Designing a minibinder against a DUF6978 family protein

The target was a DUF6978 family protein from Schleiferilactobacillus harbinensis.

Target sequence: MNGAQYILHSYQGRRASKYSIHLRFSETHLYLIRLCINGSRHHNLDGTVVGVNDLHVYKHHEDTGDIESYAYSLDATPFSDIQGLSEALDKFMEYTINH

Starting binder sequence: EDVDVDVDITFNPDTGELHLTVDMKTSGKELARAMRKAKPKIVEKFKEKVEKEAGRTPDPNVLAMLEFARRQ

A model of the two together, with the target as the first chain:
């Protein structure tokens, strides 16, 4: 089997201002990247704290099997000025194409 | 044709929660081709869902679906 299977998932809560979008592998459910808007603050292992608007990047360590996530603020990303789920989803999909 | 995309949308009018699930199968591990194929499928599914949910306008989730379709 030479193919791959991915899941792009978007969630929007009761309030239009709270939503998330993520990309993961379908069979393993291992996350690759996740955008959260008005979610939770996150404490990274290096001591940094990122606010409720963040981008999580997942790294899969082949030698140990560990999965490490790191949360980034949106300031230096295409998501710094998004005005809702429609724009966020469009930019998220373009981000995954280019990265 | 080496990319298959399946789109599912679940909207719960009682909770107001919207879930979009896009299943992308590629023969060559090319995520970029999968994403480019997914956009028009998402638009198609959003338009279908909005038509079936007509009584929910101006529900924020309905407006988001319409806005995404217009951006494409």
């Amino acid at each position: 089997m030479n193919g791959a299977q991915y899941i792009l998932h978007s969630y929007q809560g009761r309030r239009a201002s709270k939503y998330s979008i993520h990309l993961r592998f379908s069979e393993t459910h291992l996350y690759l990247i996740r955008l959260c808007i008005n979610g939770s603050r996150h404490h990274n292992l290096d001591g940094t704290v990122v606010g409720v608007n963040d981008l999580h990047v997942y790294k899969h360590h082949e030698d140990t099997g560990d999965i490490e996530s790191y949360a980034y603020s949106l300031d230096a990303t295409p998501f710094s000025d998004i005005q809702g789920l429609s724009e966020a989803l469009d930019k998220f999909m373009e981000y995954t194409i280019n990265h | 044709e080496d990319v298959d995309v399946d789109v599912d949308i679940t909207f719960n009018p009682d909770t107001g929660e919207l879930h979009l699930t896009v299943d992308m199968k590629t023969s060559g591990k090319e995520l970029a081709r999968a994403m480019r194929k997914a956009k028009p499928k998402i638009v198609e599914k959003f338009k279908e869902k909005v038509e079936k949910e007509a009584g929910r306008t101006p529900d924020p989730n309905v407006l988001a679906m319409l806005e995404f379709a217009r951006r494409q």

All structures and effects on binding described here were predicted from modelled interfaces, not measured.

The first step changed the binder's Gly16 to Phe, Thr26 to Met and Glu67 to Met, a set predicted to be harmless but no improvement. In the binder's second strand, Phe16 reached the target's Arg14. Met26 kept the backbone pairing with the target's Ala4 and lay against Ala4 and Tyr6, but lacked threonine's extra hydrogen bond. In the second helix, Met67 loosened the contact with the target's Ser86. Gains and losses may have cancelled, and the starting design stayed.

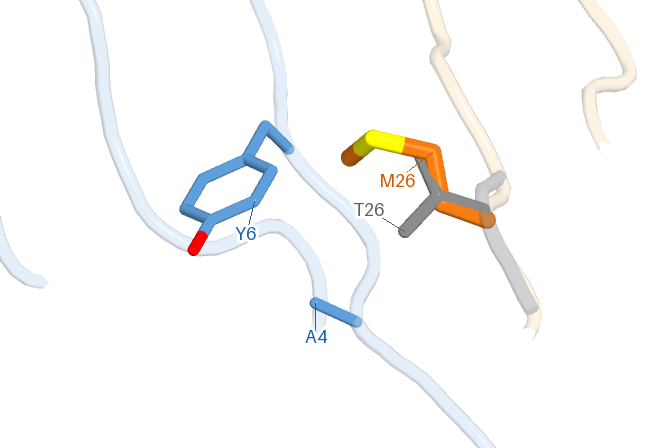
Thr26 to Met beside the target's Ala4 and Tyr6, with the old side chain gray, the new one orange and target residues blue. Throughout, dashed lines are the polar contacts of just the one model drawn; the text goes by what most predictions agree on, which may be fewer bonds.

Changing Lys39 to Met, in the binder's first helix, was predicted to make little difference. Lysine had formed salt bridges with the target's Asp90 and Glu94 while resting on Met93. Methionine retained only the Met93 contact, suggesting that a long neutral side chain could stand in for the charged one. It was not kept.

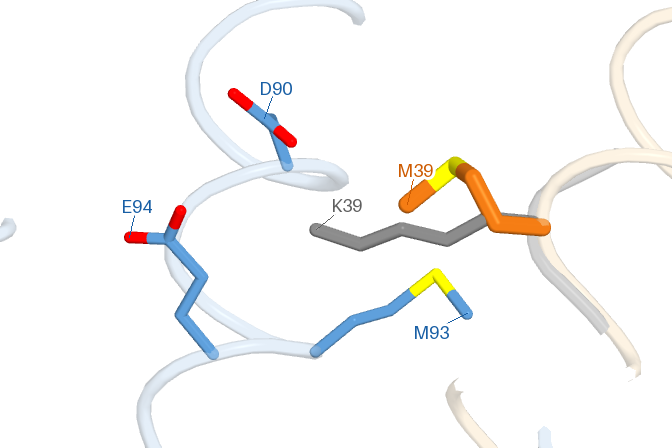
Lys39 to Met with the target's Asp90, Met93 and Glu94.

His19 to Asp, in the binder's second strand, also came out neutral in the prediction and was set aside. Aspartate preserved the hydrogen bond to the target's His9 but gave up the ring's packing against His9 and Tyr11. The neighbouring binder residues Leu20 and Thr21 lost their hydrogen bonds to His9, apparently at little cost.

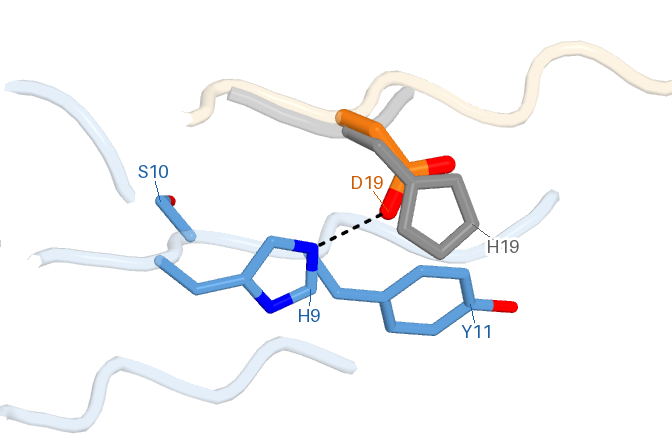
His19 to Asp with the target's His9, Ser10 and Tyr11.

The next step, Asn61 to His in the binder's second helix, was predicted to be harmless. Asparagine had touched and hydrogen bonded to the target's Gln12, which histidine only grazed. That hydrogen bond therefore seemed dispensable, but with nothing gained, Asn61 remained.

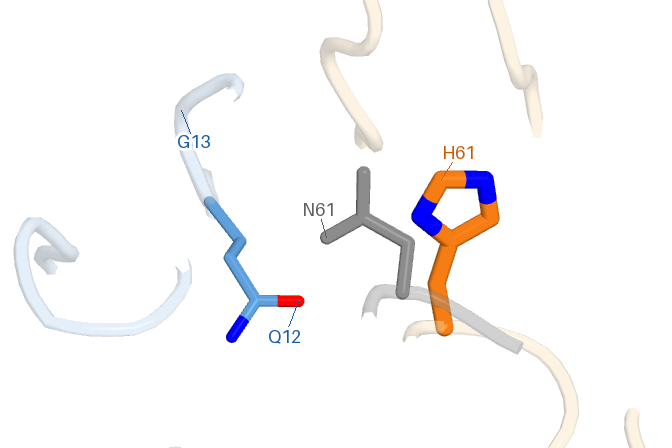
Asn61 to His near the target's Gln12 and Gly13.

Replacing the binder's Leu31 with Phe, Ala38 with Arg and Glu67 with Gln was predicted to be very harmful. In the first helix, Phe31 extended leucine's contact with the target's Tyr6 to Leu23 and Thr96, while neither Arg38 nor Gln67 held a steady contact. The binder shifted on the target, and its Leu20 and Thr21 lost hydrogen bonds to His9. Added bulk may have displaced the helix, although no single replacement could be blamed. All were discarded.

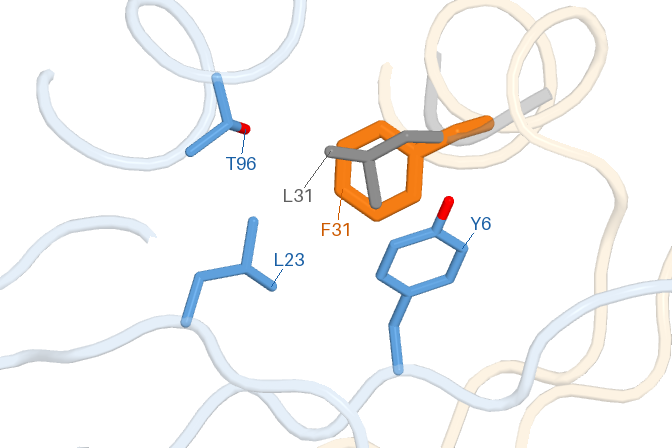
Leu31 to Phe among the target's Tyr6, Leu23 and Thr96.

For Arg71 to His, near the end of the binder's second helix, the predicted effect was negligible. Arginine had lain along the target's Ser86 and Glu87 and formed a salt bridge with Asp90. The shorter histidine made no lasting contact, though the binder's Phe68 gained a backbone hydrogen bond to Ser86. This salt bridge appeared to be optional, and the starting design was retained.

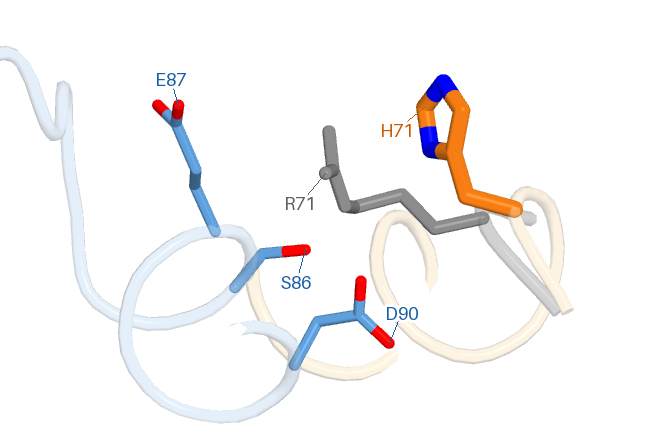
Arg71 to His with the target's Ser86, Glu87 and Asp90.

Met24 to Leu, in the binder's second strand, was predicted to be harmless without being helpful, and was not adopted. The backbone stayed paired with the target's Tyr6, while the side chain moved its contact from Leu8 to Tyr6. One hydrophobic contact seemed to serve about as well as the other.

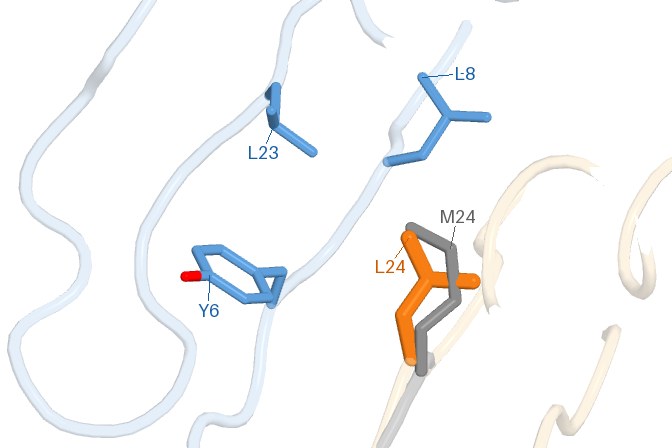
Met24 to Leu with the target's Tyr6, Leu8 and Leu23.

A combined step changed the binder's Glu17 to Thr, Asp23 to Gln and Ser27 to Tyr, with no clear predicted effect. Along the second strand, Thr17 stayed against the target's Tyr11 and added Gly13. Gln23 kept the hydrogen bond to Gln5 and reached the target's Ser26, but stopped packing against Gln5 and Ile7. In the following loop, Tyr27 hardly met the target, just like the serine before it. None was carried forward.

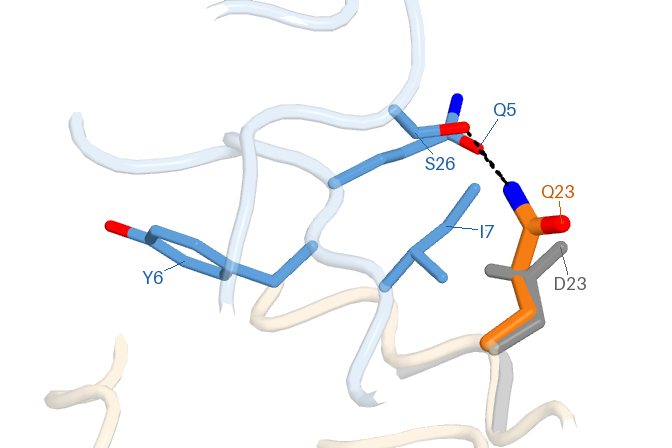
Asp23 to Gln with the target's Gln5, Tyr6, Ile7 and Ser26.

Leu20 to Ile, in the binder's second strand, was predicted to be helpful and gave the best design so far. Both residues paired with the backbone of the target's Ser10 and packed against it, and a hydrogen bond to His9 was actually lost. Elsewhere, the binder's Met65 gained contact with the target's Ser86, and Phe68 with Met93. Isoleucine branches close to the backbone and favors strands, so it may have steadied this segment and let the second helix settle against the target.

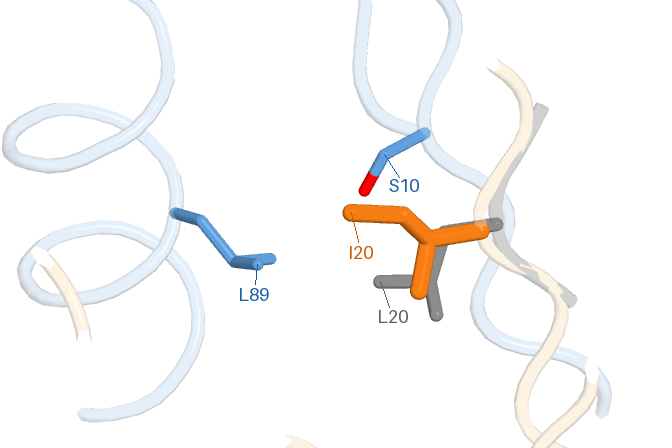
Leu20 to Ile near the target's Ser10 and Leu89.

On the Ile20 design, Gly28 to Ala was predicted to be harmful and was dropped. This binder loop residue had brushed the target's Asn2 and Gly3, whereas alanine brushed Tyr6. Nearby, the binder's Thr26 lost a hydrogen bond to the backbone of Ala4, and helix contacts with the target's Glu94 and Ser86 disappeared. Glycine allows backbone angles that are difficult for alanine, and the turn may have needed that freedom.

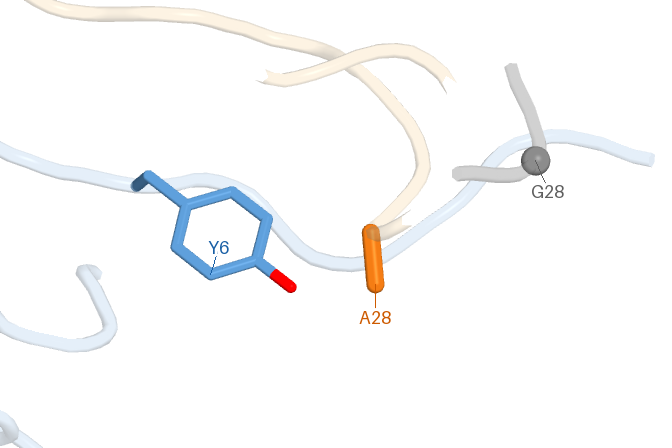
Gly28 to Ala near the target's Tyr6, with the old binder laid onto the new pose.

The binder's Lys39 to Asp was predicted to be severely harmful, and the best design so far stood. Lysine had bridged to the target's Asp90 and Glu94 and packed against Met93, but the aspartate variant could not be placed reliably on the target. Since methionine had been tolerated earlier, losing the positive charge was unlikely to be the whole explanation. More probably, aspartate was repelled by the acidic residues and was too short to cover Met93.

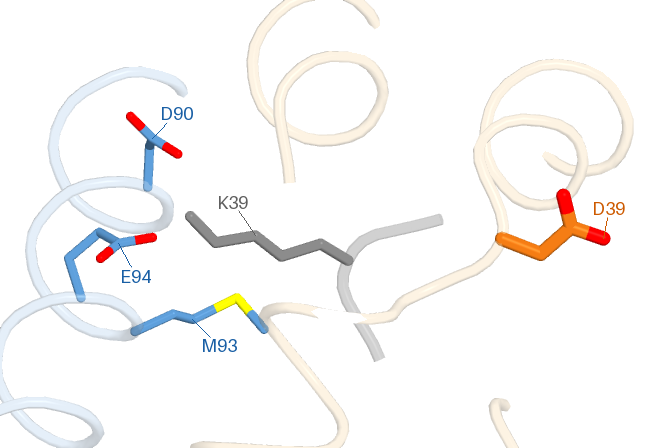
Lys39 to Asp with the target's Asp90, Met93 and Glu94, the variant laid onto the earlier design's pose.

Phe68 to Trp, in the binder's second helix, was predicted to be helpful. Phenylalanine had touched the target's Ser86, Leu89, Asp90 and Met93. Tryptophan kept only Ser86 and Asp90, but added a hydrogen bond to Asp90. Its ring NH can donate such a bond, which may have suited this partly polar helix face. The binder's Leu18 also gained contact with Gln12, and Leu31 with Leu23, although Lys39 let go of Glu94. The best design so far now carried Ile20 and Trp68.

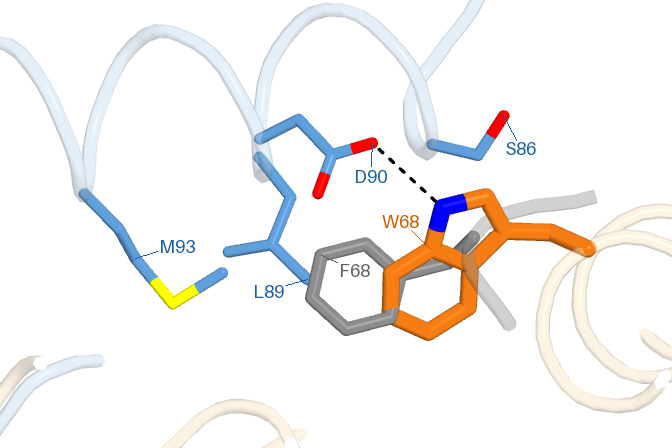
Phe68 to Trp against the target's Ser86, Leu89, Asp90 and Met93.

Leu18 to Gly, in the binder's second strand, was predicted to do great harm and was rejected. Backbone pairing with the target's Gln12 survived, but the side-chain contact vanished. The binder's Asn61 lost hydrogen bonds to the backbone of Gly13 and Arg14, and Trp68 lost its bond to Asp90. Glycine probably both loosened the strand and left a gap, with effects reaching the second helix.

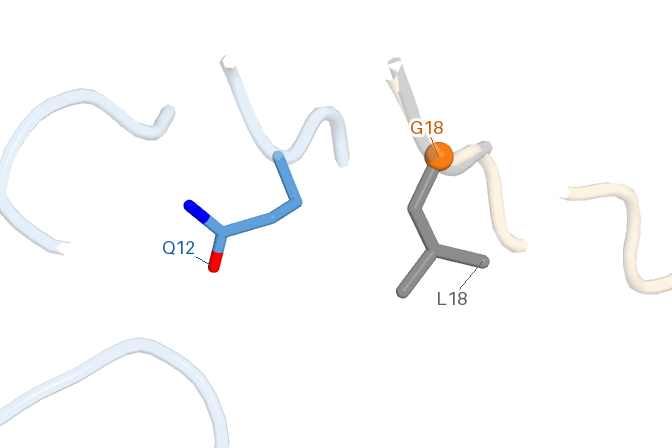
Leu18 to Gly beside the target's Gln12.

The prediction for the binder's Asn61 to Arg was that it would be harmful, so asparagine stayed. Arginine preserved the contact with the target's Gln12 and the hydrogen bonds to the backbone of Gly13 and Arg14, and it added packing against Arg14 and Ala16. The only contact lost was between the binder's Leu18 and Gln12. These changes did not readily explain the outcome.

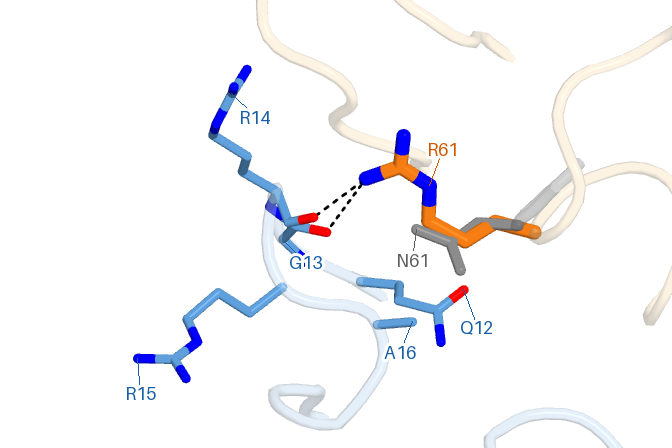
Asn61 to Arg along the target's loop from Gln12 to Ala16.

Asp23 to Tyr, in the binder's second strand, was predicted to be harmless but offered no reason to keep it. Tyrosine rested on the target's Ile7 and gave up aspartate's hydrogen bond and packing with Gln5. Together with the earlier glutamine variant, this suggested a position that accepted quite different side chains.

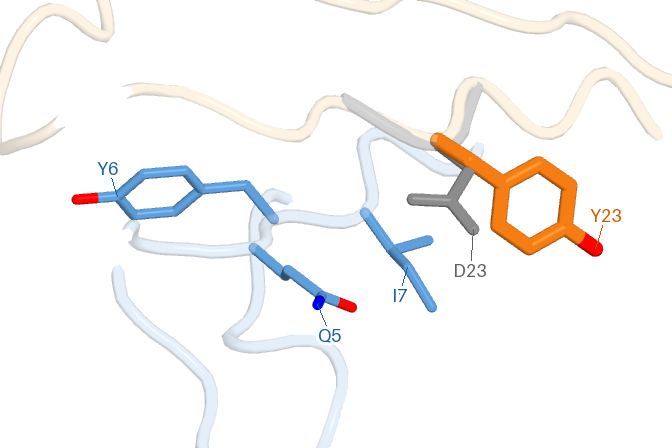
Asp23 to Tyr with the target's Gln5, Tyr6 and Ile7.

Next door, the binder's Val22 to Leu was predicted to be harmful and was discarded. Leucine paired and packed with the target's Leu8 just as valine had. Despite some new helix contacts, packing fell away along the strand, where the binder's Leu18, Ile20 and Asp23 lost touch with Gln12, Ser10 and Gln5, respectively. As at position 20, a side chain branched near the backbone may have supported the strand better than leucine.

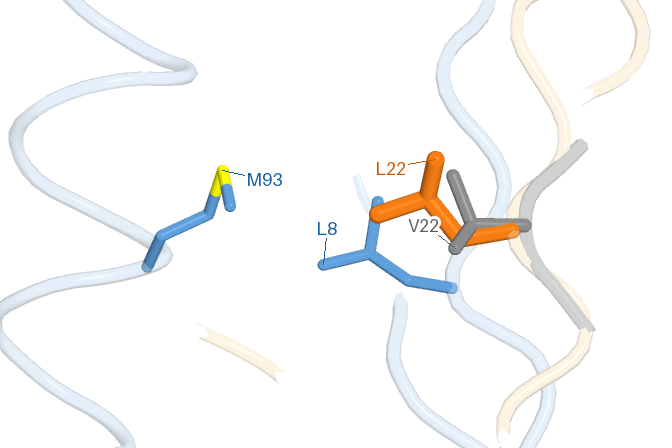
Val22 to Leu with the target's Leu8 and Met93.

Changing the binder's His19 to Glu, Gly55 to Ala and Asn61 to Arg together was predicted to be helpful, and all were kept. Glu19 retained the hydrogen bond to the target's His9 and the contact with Tyr11. Ala55, in the first helix, stayed off the target, though alanine generally stabilizes helices relative to glycine. Arg61 hydrogen bonded to Gln12 and the backbone of Gly13 and touched Ala16. The binder's Leu18 and Ile20 gained contact with the target's Leu85, and Ile20 also with Leu89. Because Arg61 alone had been predicted to be harmful, the benefit presumably depended on one or both of its companions, whose shares could not be separated.

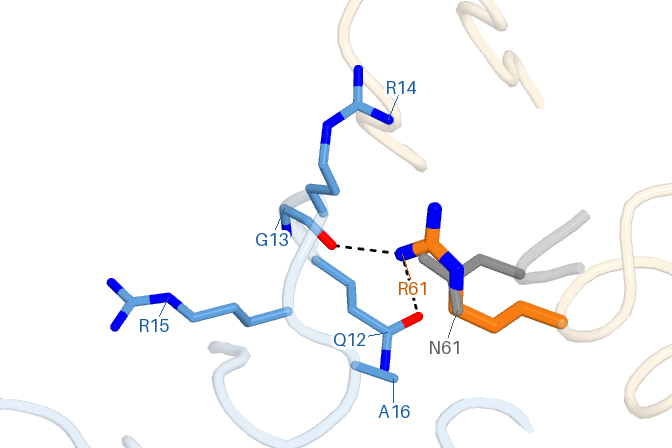
Asn61 to Arg with the target's Gln12, Gly13, Arg14, Arg15 and Ala16.

The best design overall carried Glu19, Ile20, Ala55, Arg61 and Trp68. Its interface was modelled with confidence, and it was predicted to bind far better than the starting design.

Final binder sequence: EDVDVDVDITFNPDTGELEITVDMKTSGKELARAMRKAKPKIVEKFKEKVEKEAARTPDPRVLAMLEWARRQ

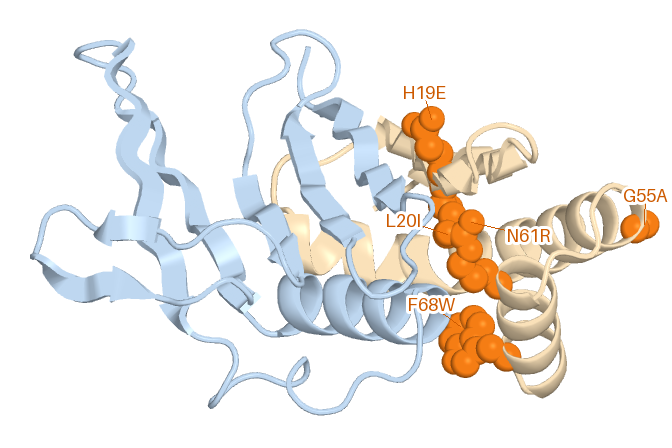
The whole final complex, with the target pale blue, the binder pale orange and side chains that differ from the start as orange spheres.

The predictions favored a binder strand whose residues 18, 20, 22, 24 and 26 paired with the backbone of the target's Gln12, Ser10, Leu8, Tyr6 and Ala4. Along it, they favored hydrophobic side chains: leucine rather than glycine at 18, and isoleucine at 20 and valine at 22 rather than leucine, covering the target's Leu85, Leu89 and Leu8. Binder position 19 suited a hydrogen-bond partner for His9, while 23 and 24 tolerated the alternatives tried.

Against the target's helix, the predictions favored a long positive or neutral side chain at binder position 39, over Met93, and tryptophan at 68, beside Ser86 and Asp90. The hydrogen bond from Trp68 was absent in the final model, so its fit may have mattered more. Arginine at 61 was favored only alongside Glu19 and Ala55. The predictions argued against a negative charge facing Asp90 and Glu94 from position 39, against replacing the loop's Gly28 with alanine, and against the combination of Phe31, Arg38 and Gln67.